The binder covers a patch of β-sheet on an IS200/IS605 family transposase, along with the adjoining loops and parts of nearby helices. The surface mixes aromatic and aliphatic side chains with histidines, lysines and an arginine.

Target sequence: MDENSLSHTRWNCKYHIVFIPKYRRKAIYGTIRQDVGQILRQLCLYKNVEIIEAHACIDHIHMLVSIPPKLSVASFMGYLKGKSSLMIYDRHANLKYKHGSRHFWAKGYYVSTVGLNKNTIAKYIREQEDEDKMSDSMTTKEYEDPFKGR

Starting design, a 71-residue minibinder: EEDVAFVVEGLSDVEQFRVWLDIPAELRKIRTPEEAEEVYRSFQRRYPEARFARSAFDALAEEALEDARAQ

This is the structural model for those sequences.
Amino acid sequence: MDENSLSHTRWNCKYHIVFIPKYRRKAIYGTIRQDVGQILRQLCLYKNVEIIEAHACIDHIHMLVSIPPKLSVASFMGYLKGKSSLMIYDRHANLKYKHGSRHFWAKGYYVSTVGLNKNTIAKYIREQEDEDKMSDSMTTKEYEDPFKGR
Amino acid sequence: EEDVAFVVEGLSDVEQFRVWLDIPAELRKIRTPEEAEEVYRSFQRRYPEARFARSAFDALAEEALEDARAQ
């Protein structure tokens, strides 16, 4: 067993994270979907968080990420959701008034530590995207998943 | 500043991935506390060995119910 990993074993794990818009809004479509993807990538980059795989659905985000040891998942998610909410509303001012809230995202997130084959998790995220396209062809035909090819 | 984590343990890799997809999707469809309870009981029937804190589930369900009422 890796001795350096024993003192910080959790920092070597990959995280599968799911979070949703406040009030379960189907808000992640069109230009908003593209902006959400760009913003989340930028915020991850600033914190040296690697996006291994991700999918932006109309009403939730799937992410498989690697987070540096000095940054807890709870702190990262607070930062990610807080900052992205501000940036989304800055770009879409009318959306802020329609929503009546300063928070784009609902409180909380799903997380699981992934000590296993990251290719298997990445494959499942891609398959979810394909299923979403089949069931919601109107929104997927106009805009691709911002985490794909960008 | 810190966000709240919800964790499900005691599942195989495939089951973990399915739960991660299914529970949020099922909860976003609820409109009443009774429906939230049915999601929980259905989860328990499908995954009897899963370790999932009831308070964590309740927090997700409460958020989903608040979302439903705000519409």
């Amino acid at each position: 067993m890796d001795e350096n990993s024993l003192s910080h074993t959790r920092w070597n794990c990959k995280y599968h994270i799911v979070f949703i818009p406040k009030y379960r809004r189907k808000a992640i479509y069109g230009t908003i979907r593209q902006d959400v993807g760009q913003i989340l990538r930028q915020l991850c980059l600033y914190k040296n968080v690697e996006i291994i795989e991700a999918h932006a659905c109309i009403d939730h985000i799937h992410m498989l990420v690697s987070i540096p040891p000095k940054l807890s998942v709870a702190s990262f998610m607070g930062y990610l959701k807080g900052k992205s909410s501000l940036m989304i509303y800055d770009r879409h001012a009318n959306l802020k008034y329609k929503h009546g809230s300063r928070h784009f995202w609902a409180k909380g997130y799903y997380v699981s530590t992934v000590g296993l084959n990251k290719n298997t998790i990445a494959k499942y995220i891609r398959e979810q995207e394909d299923e979403d396209k089949m069931s919601d062809s109107m929104t997927t035909k106009e805009y691709e998943d911002p985490f794909k090819g960008r | 500043e810190e966000d709240v984590a919800f964790v499900v343990e005691g599942l195989s890799d495939v089951e973990q991935f399915r739960v991660w997809l299914d529970i949020p999707a099922e909860l976003r469809k609820i409109r009443t506390p009774e429906e939230a309870e049915e999601v929980y009981r259905s989860f328990q029937r499908r995954y009897p060995e899963a370790r999932f804190a009831r308070s964590a589930f309740d927090a997700l369900a409460e958020e989903a119910l608040e979302d439903a009422r705000a519409q």

The binder's N-terminal loop runs alongside target Y109 and V111, its first helix lies across the sheet, and its third helix reaches target K22 and Y23. All structures and effects on binding described here come from computation rather than experiment. Each variant is one mutation of the reference, meaning the best design so far, and is compared with it.

F6H changes a residue in the binder's N-terminal loop whose backbone hydrogen-bonds to target Y109 and V111. Predicted affinity is about the same. The binder shifts, and histidine lies against target G108 and Y109, keeping only the backbone bond to Y109. New contacts may be offsetting lost ones.

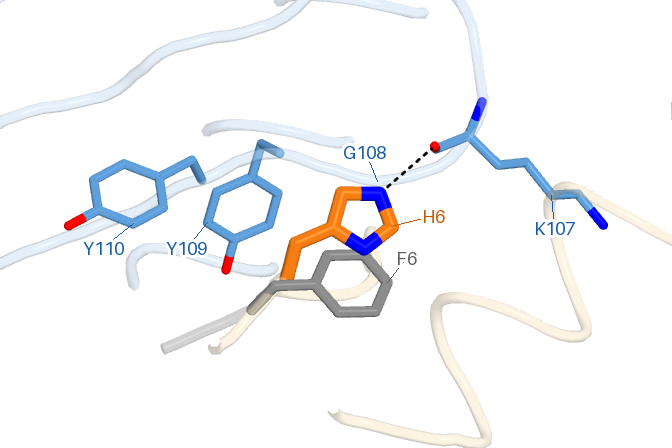
F6H, with the old side chain in gray, the new one in orange, and target K107, G108, Y109 and Y110 in blue. Each close-up shows one of several predicted models, with close polar atoms joined by dashes; the text counts only contacts that most of the models share.

D3L replaces an aspartate in the same loop that forms a salt bridge with target K81, hydrogen-bonds to the backbones of A74 and G108, and touches M77 and Y109. The variant ranks worse. Its placement on the target is too uncertain to describe, but leucine can supply neither the charge nor the side-chain hydrogen bond, which probably accounts for the loss.

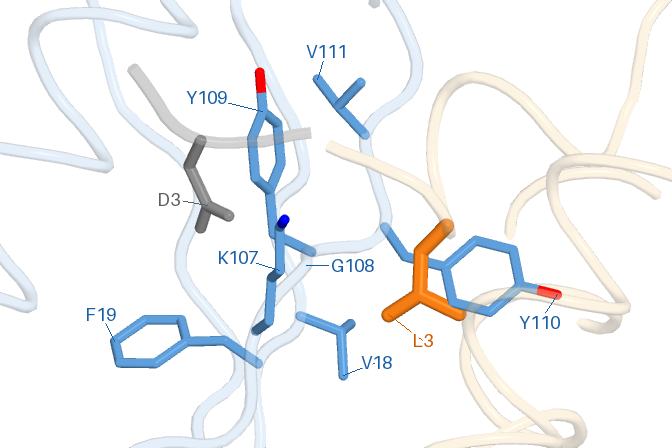
D3L, overlaid on the reference pose, with target residues including K107, G108 and Y109.

L60F enlarges a residue in the binder's third helix that has no consistent contact with the target. Predicted binding hardly changes. The phenylalanine does reach target K107, but leaning on a flexible lysine apparently adds little.

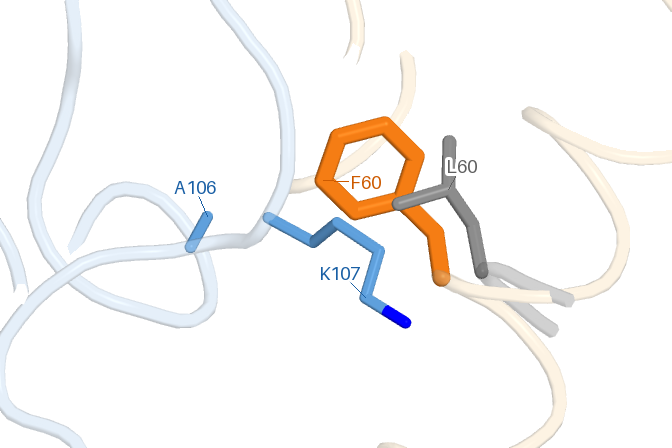
L60F near target A106 and K107, with the reference overlaid on the new pose.

Further along that helix, E66L replaces a glutamate that only grazes target Y23. This variant ranks level with the reference. Leucine finds no lasting partner, suggesting that the position is too peripheral for the swap to matter.

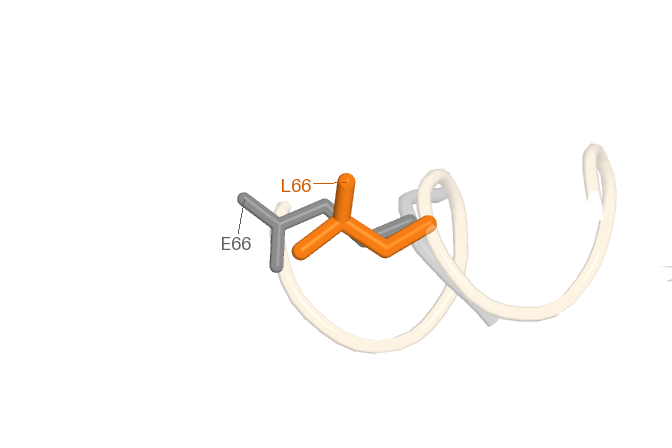
E66L, with the reference overlaid on the new pose and no target residue close enough to draw.

W20F puts a smaller aromatic ring in the binder's first helix, where tryptophan rests against target Y110. Predicted affinity increases sharply, and this variant becomes the reference. Phenylalanine contacts target V18, G108 and Y109 as well as Y110. Nearby, binder F17 gains contact with target Y110 and binder L21 with target H60, although binder Q16 loses its hydrogen bond to target S112. The smaller ring probably fits where the bulky indole cannot, letting the helix settle onto the sheet.

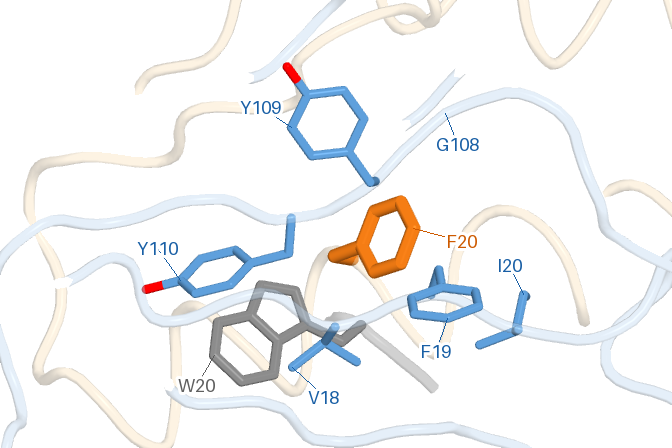
W20F among target V18, I20, G108, Y109 and Y110, with the previous reference overlaid on the new pose.

L21I alters the neighboring leucine, which touches target V18 and H60 and hydrogen-bonds through its backbone to target R24. Predicted binding is much weaker. Isoleucine only brushes target I20 and R24, and binder F6 loses its backbone bond to target V111. The two side chains have the same volume, so shape is the likely cause: branching next to the backbone seems to leave unfilled the space that leucine's forked tip occupies.

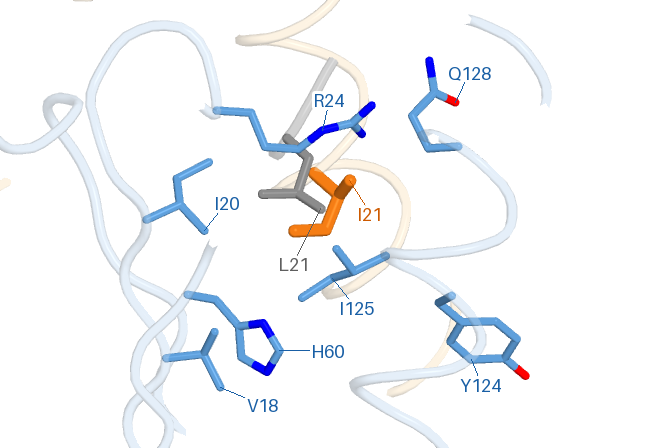
L21I with target V18, I20, R24 and H60 among the surrounding residues.

F17I exchanges an aromatic side chain for a branched aliphatic one where the first helix meets target H16, H62, Y110 and Y124. The variant ranks better and takes over as the reference, now carrying W20F and F17I. Isoleucine keeps those partners and adds target V18, while binder F20 picks up target F19. A compact side chain may sit more easily on the sheet in this background.

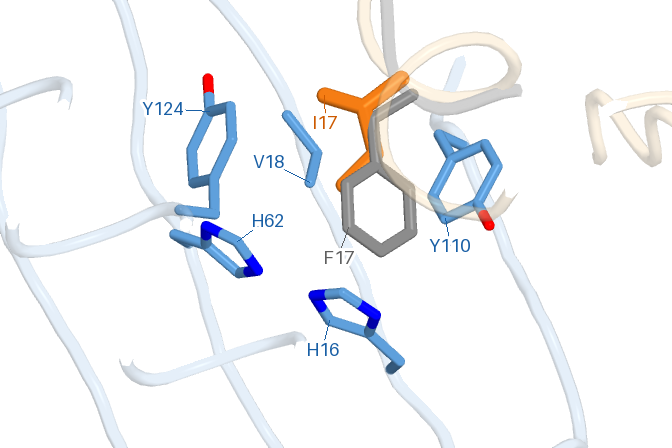
F17I facing target H16, V18, H62, Y110 and Y124.

Near the binder's N-terminus, E2L removes a glutamate that touches target A74 and hydrogen-bonds to S75. Predicted affinity holds steady. Leucine makes only glancing contact with target K107, and binder D3 loses contacts around target A74, M77 and K81, while binder L60 gains one with K107. The contacts at the very tip of the loop seem dispensable.

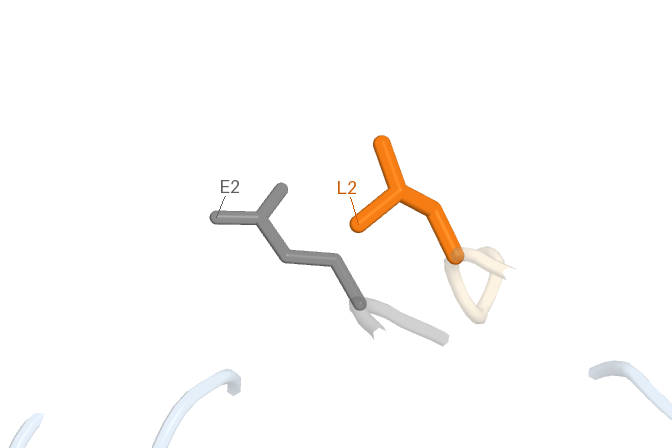
E2L, with the reference overlaid on the new pose and no target residue within drawing range.

P24T replaces a proline in the first helix that sits against target I20. Predicted binding is stronger, so the mutation joins W20F and F17I in the reference. Threonine preserves the I20 contact and adds a hydrogen bond to target R24, a combination that suits a side chain with both a methyl and a hydroxyl. That bond plausibly explains the gain, which comes even though binder E2 and D3 let go of the target's A74–S75 region.

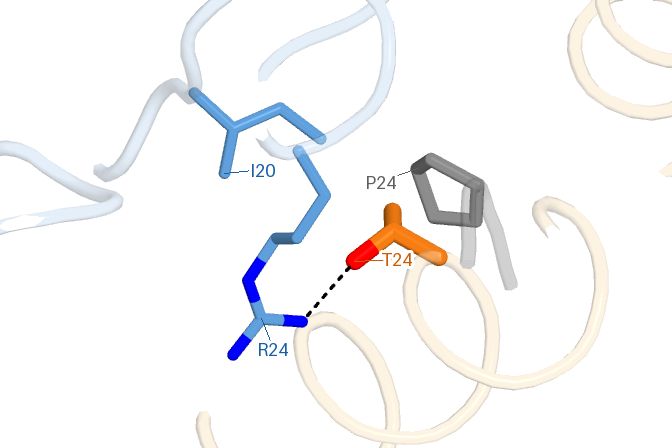
P24T beside target I20 and R24.

F20M substitutes a flexible chain for the binder ring that lies on target V18, Y109 and Y110. Predicted affinity decreases steeply. Methionine reaches the same residues and target I20 too, but the binder shifts, and its L21 and T24 both lose their hydrogen bonds to target R24. The bond from binder Q16 to target Y110 also goes. A rigid ring of phenylalanine's size probably positions the helix for those other interactions.

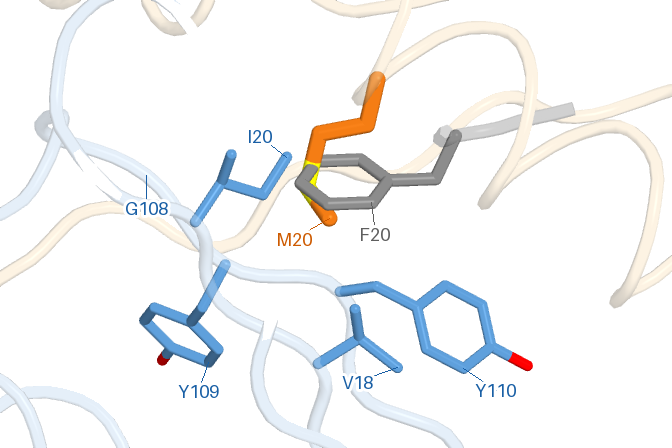
F20M with target V18, I20, G108, Y109 and Y110.

L60A shortens a third-helix leucine that now skims target K107 and G108. It ranks worse than the reference. Alanine has no stable target contact, and binder V4 loses its contact with target K107, though other contacts form elsewhere. Since phenylalanine is tolerated here in the starting design, bulk may help support the binder's N-terminal loop or its fold. The direct contacts alone explain little.

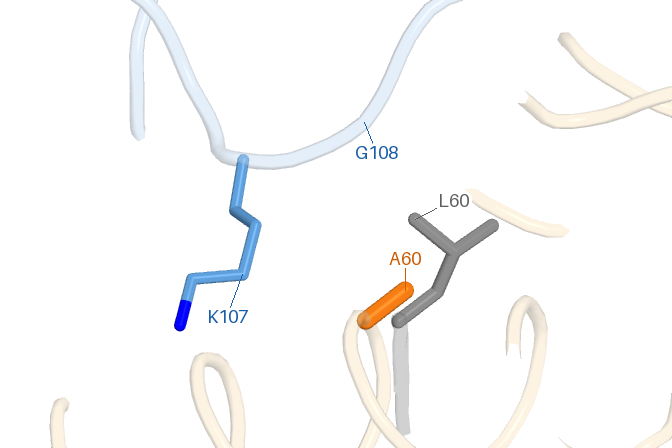
L60A next to target K107 and G108.

D13E lengthens an acidic side chain early in the first helix, where aspartate touches and hydrogen-bonds to target N117. There is no appreciable change in predicted binding. Glutamate bonds to target H16 and S112 instead and rests against I121, which looks like an even trade.

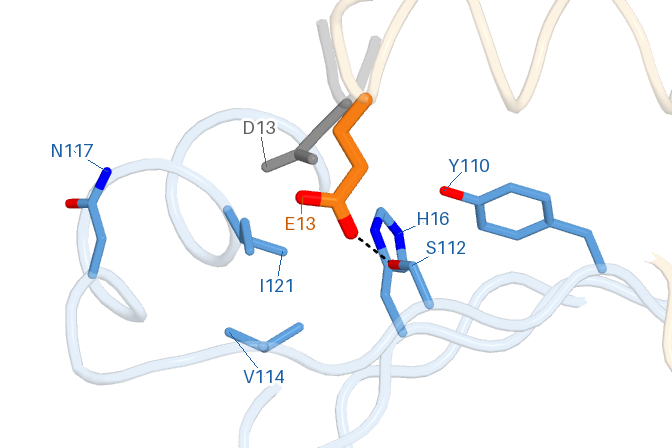
D13E near target H16, S112, N117 and I121.

D13Q takes the same aspartate, with its bond to target N117, and both lengthens it and removes its charge. The ranking is essentially unchanged. Glutamine finds the same partners as glutamate, plus a hydrogen bond to the backbone of target T113. Negative charge seems unnecessary here, and the added bonds may do little more than replace bonds to water.

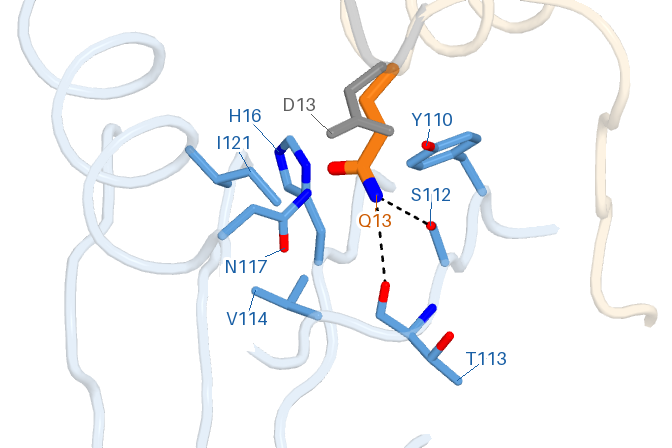
D13Q near target H16, S112, T113, N117 and I121.

I17F restores the starting phenylalanine in place of an isoleucine that currently contacts target H16, V18 and Y110. Predicted affinity stays about level, and the reference keeps isoleucine. The ring retains those contacts and adds target H62 and Y124, while binder Q16 loses its hydrogen bond to target Y110. Isoleucine's earlier advantage does not show with binder T24 present, so it may depend on context. The contacts do not reveal why.

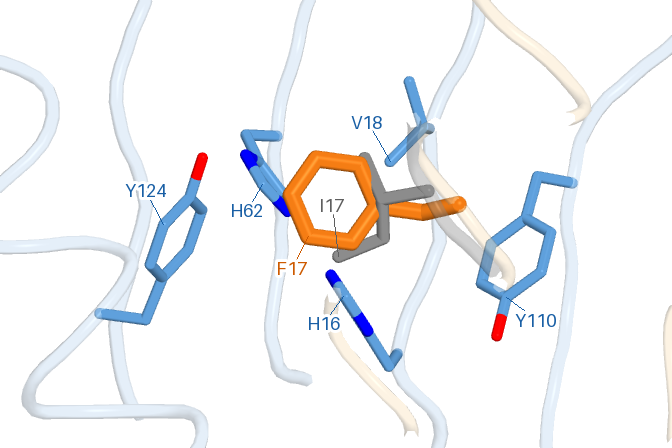
I17F facing target H16, V18, H62, Y110 and Y124.

D3N neutralizes the loop aspartate that pairs with target K81, bonds to the G108 backbone and touches Y109. Predicted binding is weaker. Asparagine still touches Y109, but the salt bridge becomes an ordinary hydrogen bond to K81 and the G108 bond disappears. Because the shape changes so little, this points to the carboxylate itself, in agreement with D3L.

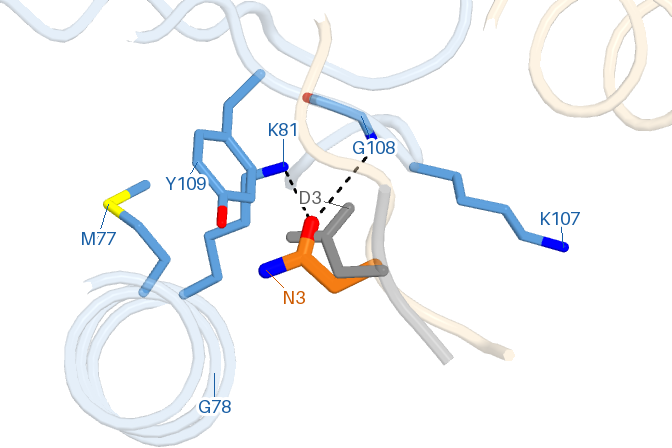
D3N with target residues including K81, G108 and Y109.

Q16G strips the side chain from a first-helix residue that lies against target Y110 and hydrogen-bonds to it. The variant ranks about the same. Glycine scarcely reaches Y110, but binder V8 now contacts that tyrosine and binder D13 bonds to target Y110 and S112. These neighbors may make up for the missing glutamine.

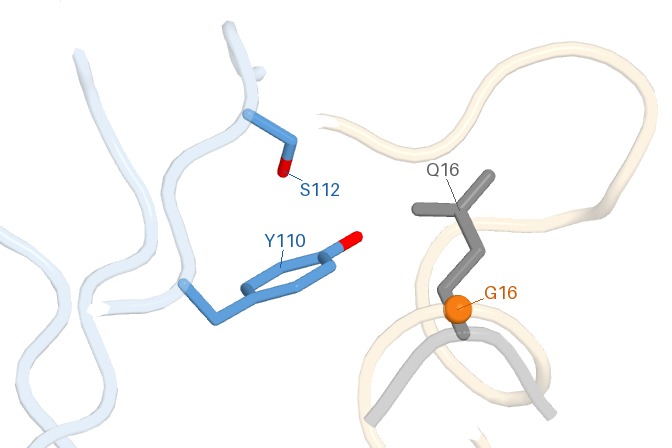
Q16G beside target Y110 and S112.

F20A reduces the binder side chain covering target V18, Y109 and Y110 to a methyl group. It ranks far worse. Alanine keeps only Y110, the binder shifts, and its I17 comes away from target V18 and Y110. As with methionine, the disruption spreads beyond the mutated site, supporting the idea that phenylalanine seats the whole helix.

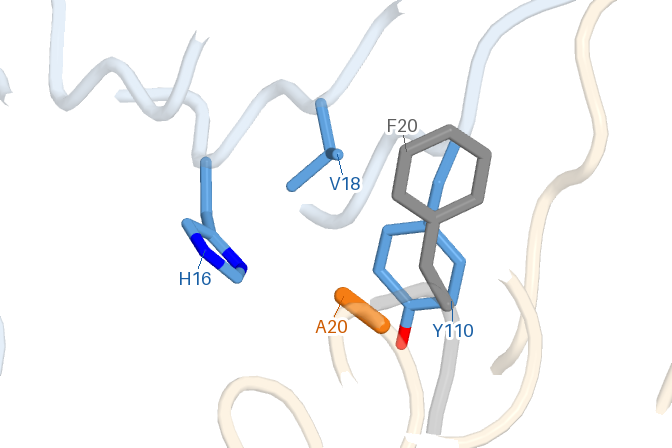
F20A with target H16, V18 and Y110, and the reference overlaid on the new pose.

D13N swaps the binder aspartate bonded to target N117 for an amide of similar size. Predicted affinity is little affected. Asparagine hydrogen-bonds to target S112 instead. This part of the target appears to offer enough alternative partners to accommodate each of the polar residues tried.

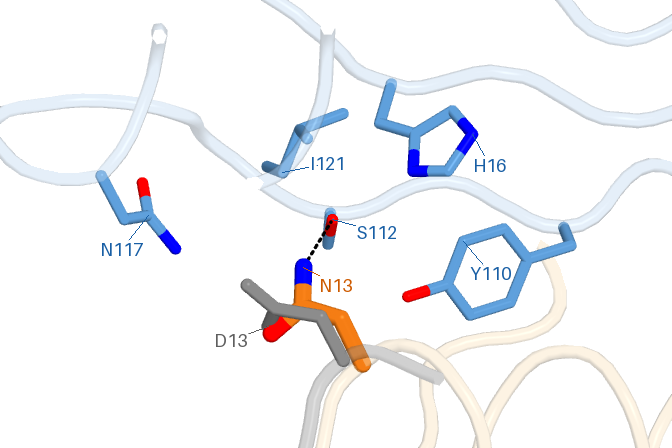
D13N near target H16, Y110, S112, N117 and I121.

V14P places proline where a binder valine touches target Y124. Predicted binding is comparable to that of the reference, which stays as it is. Proline maintains the Y124 contact. It often disrupts helices, but is probably tolerated here because it falls near the start of one, where the backbone NH is not needed for a helical hydrogen bond.

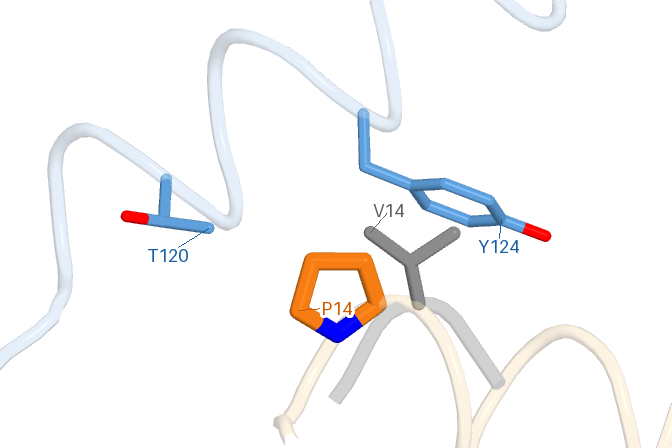
V14P beside target T120 and Y124.

The best design of the series carries F17I, W20F and P24T. It ranks far better than the starting design, and its interface is predicted with confidence.

Final sequence: EEDVAFVVEGLSDVEQIRVFLDITAELRKIRTPEEAEEVYRSFQRRYPEARFARSAFDALAEEALEDARAQ

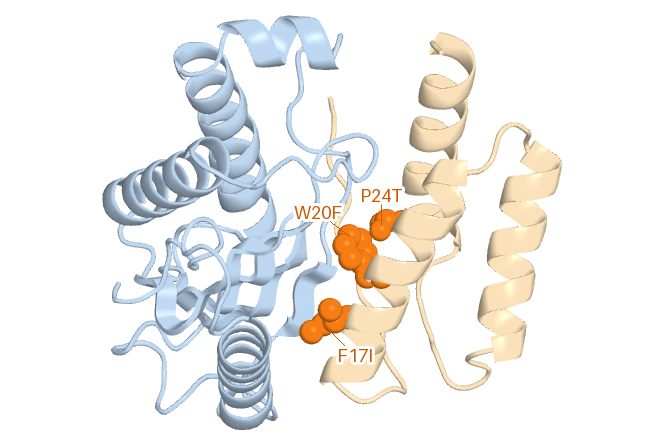
The final complex, with the target in pale blue, the binder in pale orange, and the side chains changed by F17I, W20F and P24T as orange spheres.

Against this target, the predictions favor a helix with a closely fitted hydrophobic face over target V18, Y109 and Y110. Binder position 20 does best with phenylalanine, and position 21 with leucine reaching toward target V18 and H60. Position 17 accepts either hydrophobic residue tried, with isoleucine matching or beating phenylalanine depending on the background. At position 24, threonine is preferred to proline, touching target I20 while hydrogen-bonding to target R24.

Around that core, the predictions favor aspartate at binder position 3, opposite target K81, and a bulky hydrophobic residue at position 60. The final model also pairs the backbone of binder V4 and F6 with the target's Y109–V111 segment, and binder E63 and D67 with target K22, although no variant isolates those interactions. Binder positions 2, 6, 13, 14, 16 and 66 tolerate the substitutions tried without a predicted gain. The choices to avoid are tryptophan, methionine or alanine at binder position 20, isoleucine at 21, an uncharged residue at 3, and alanine at 60.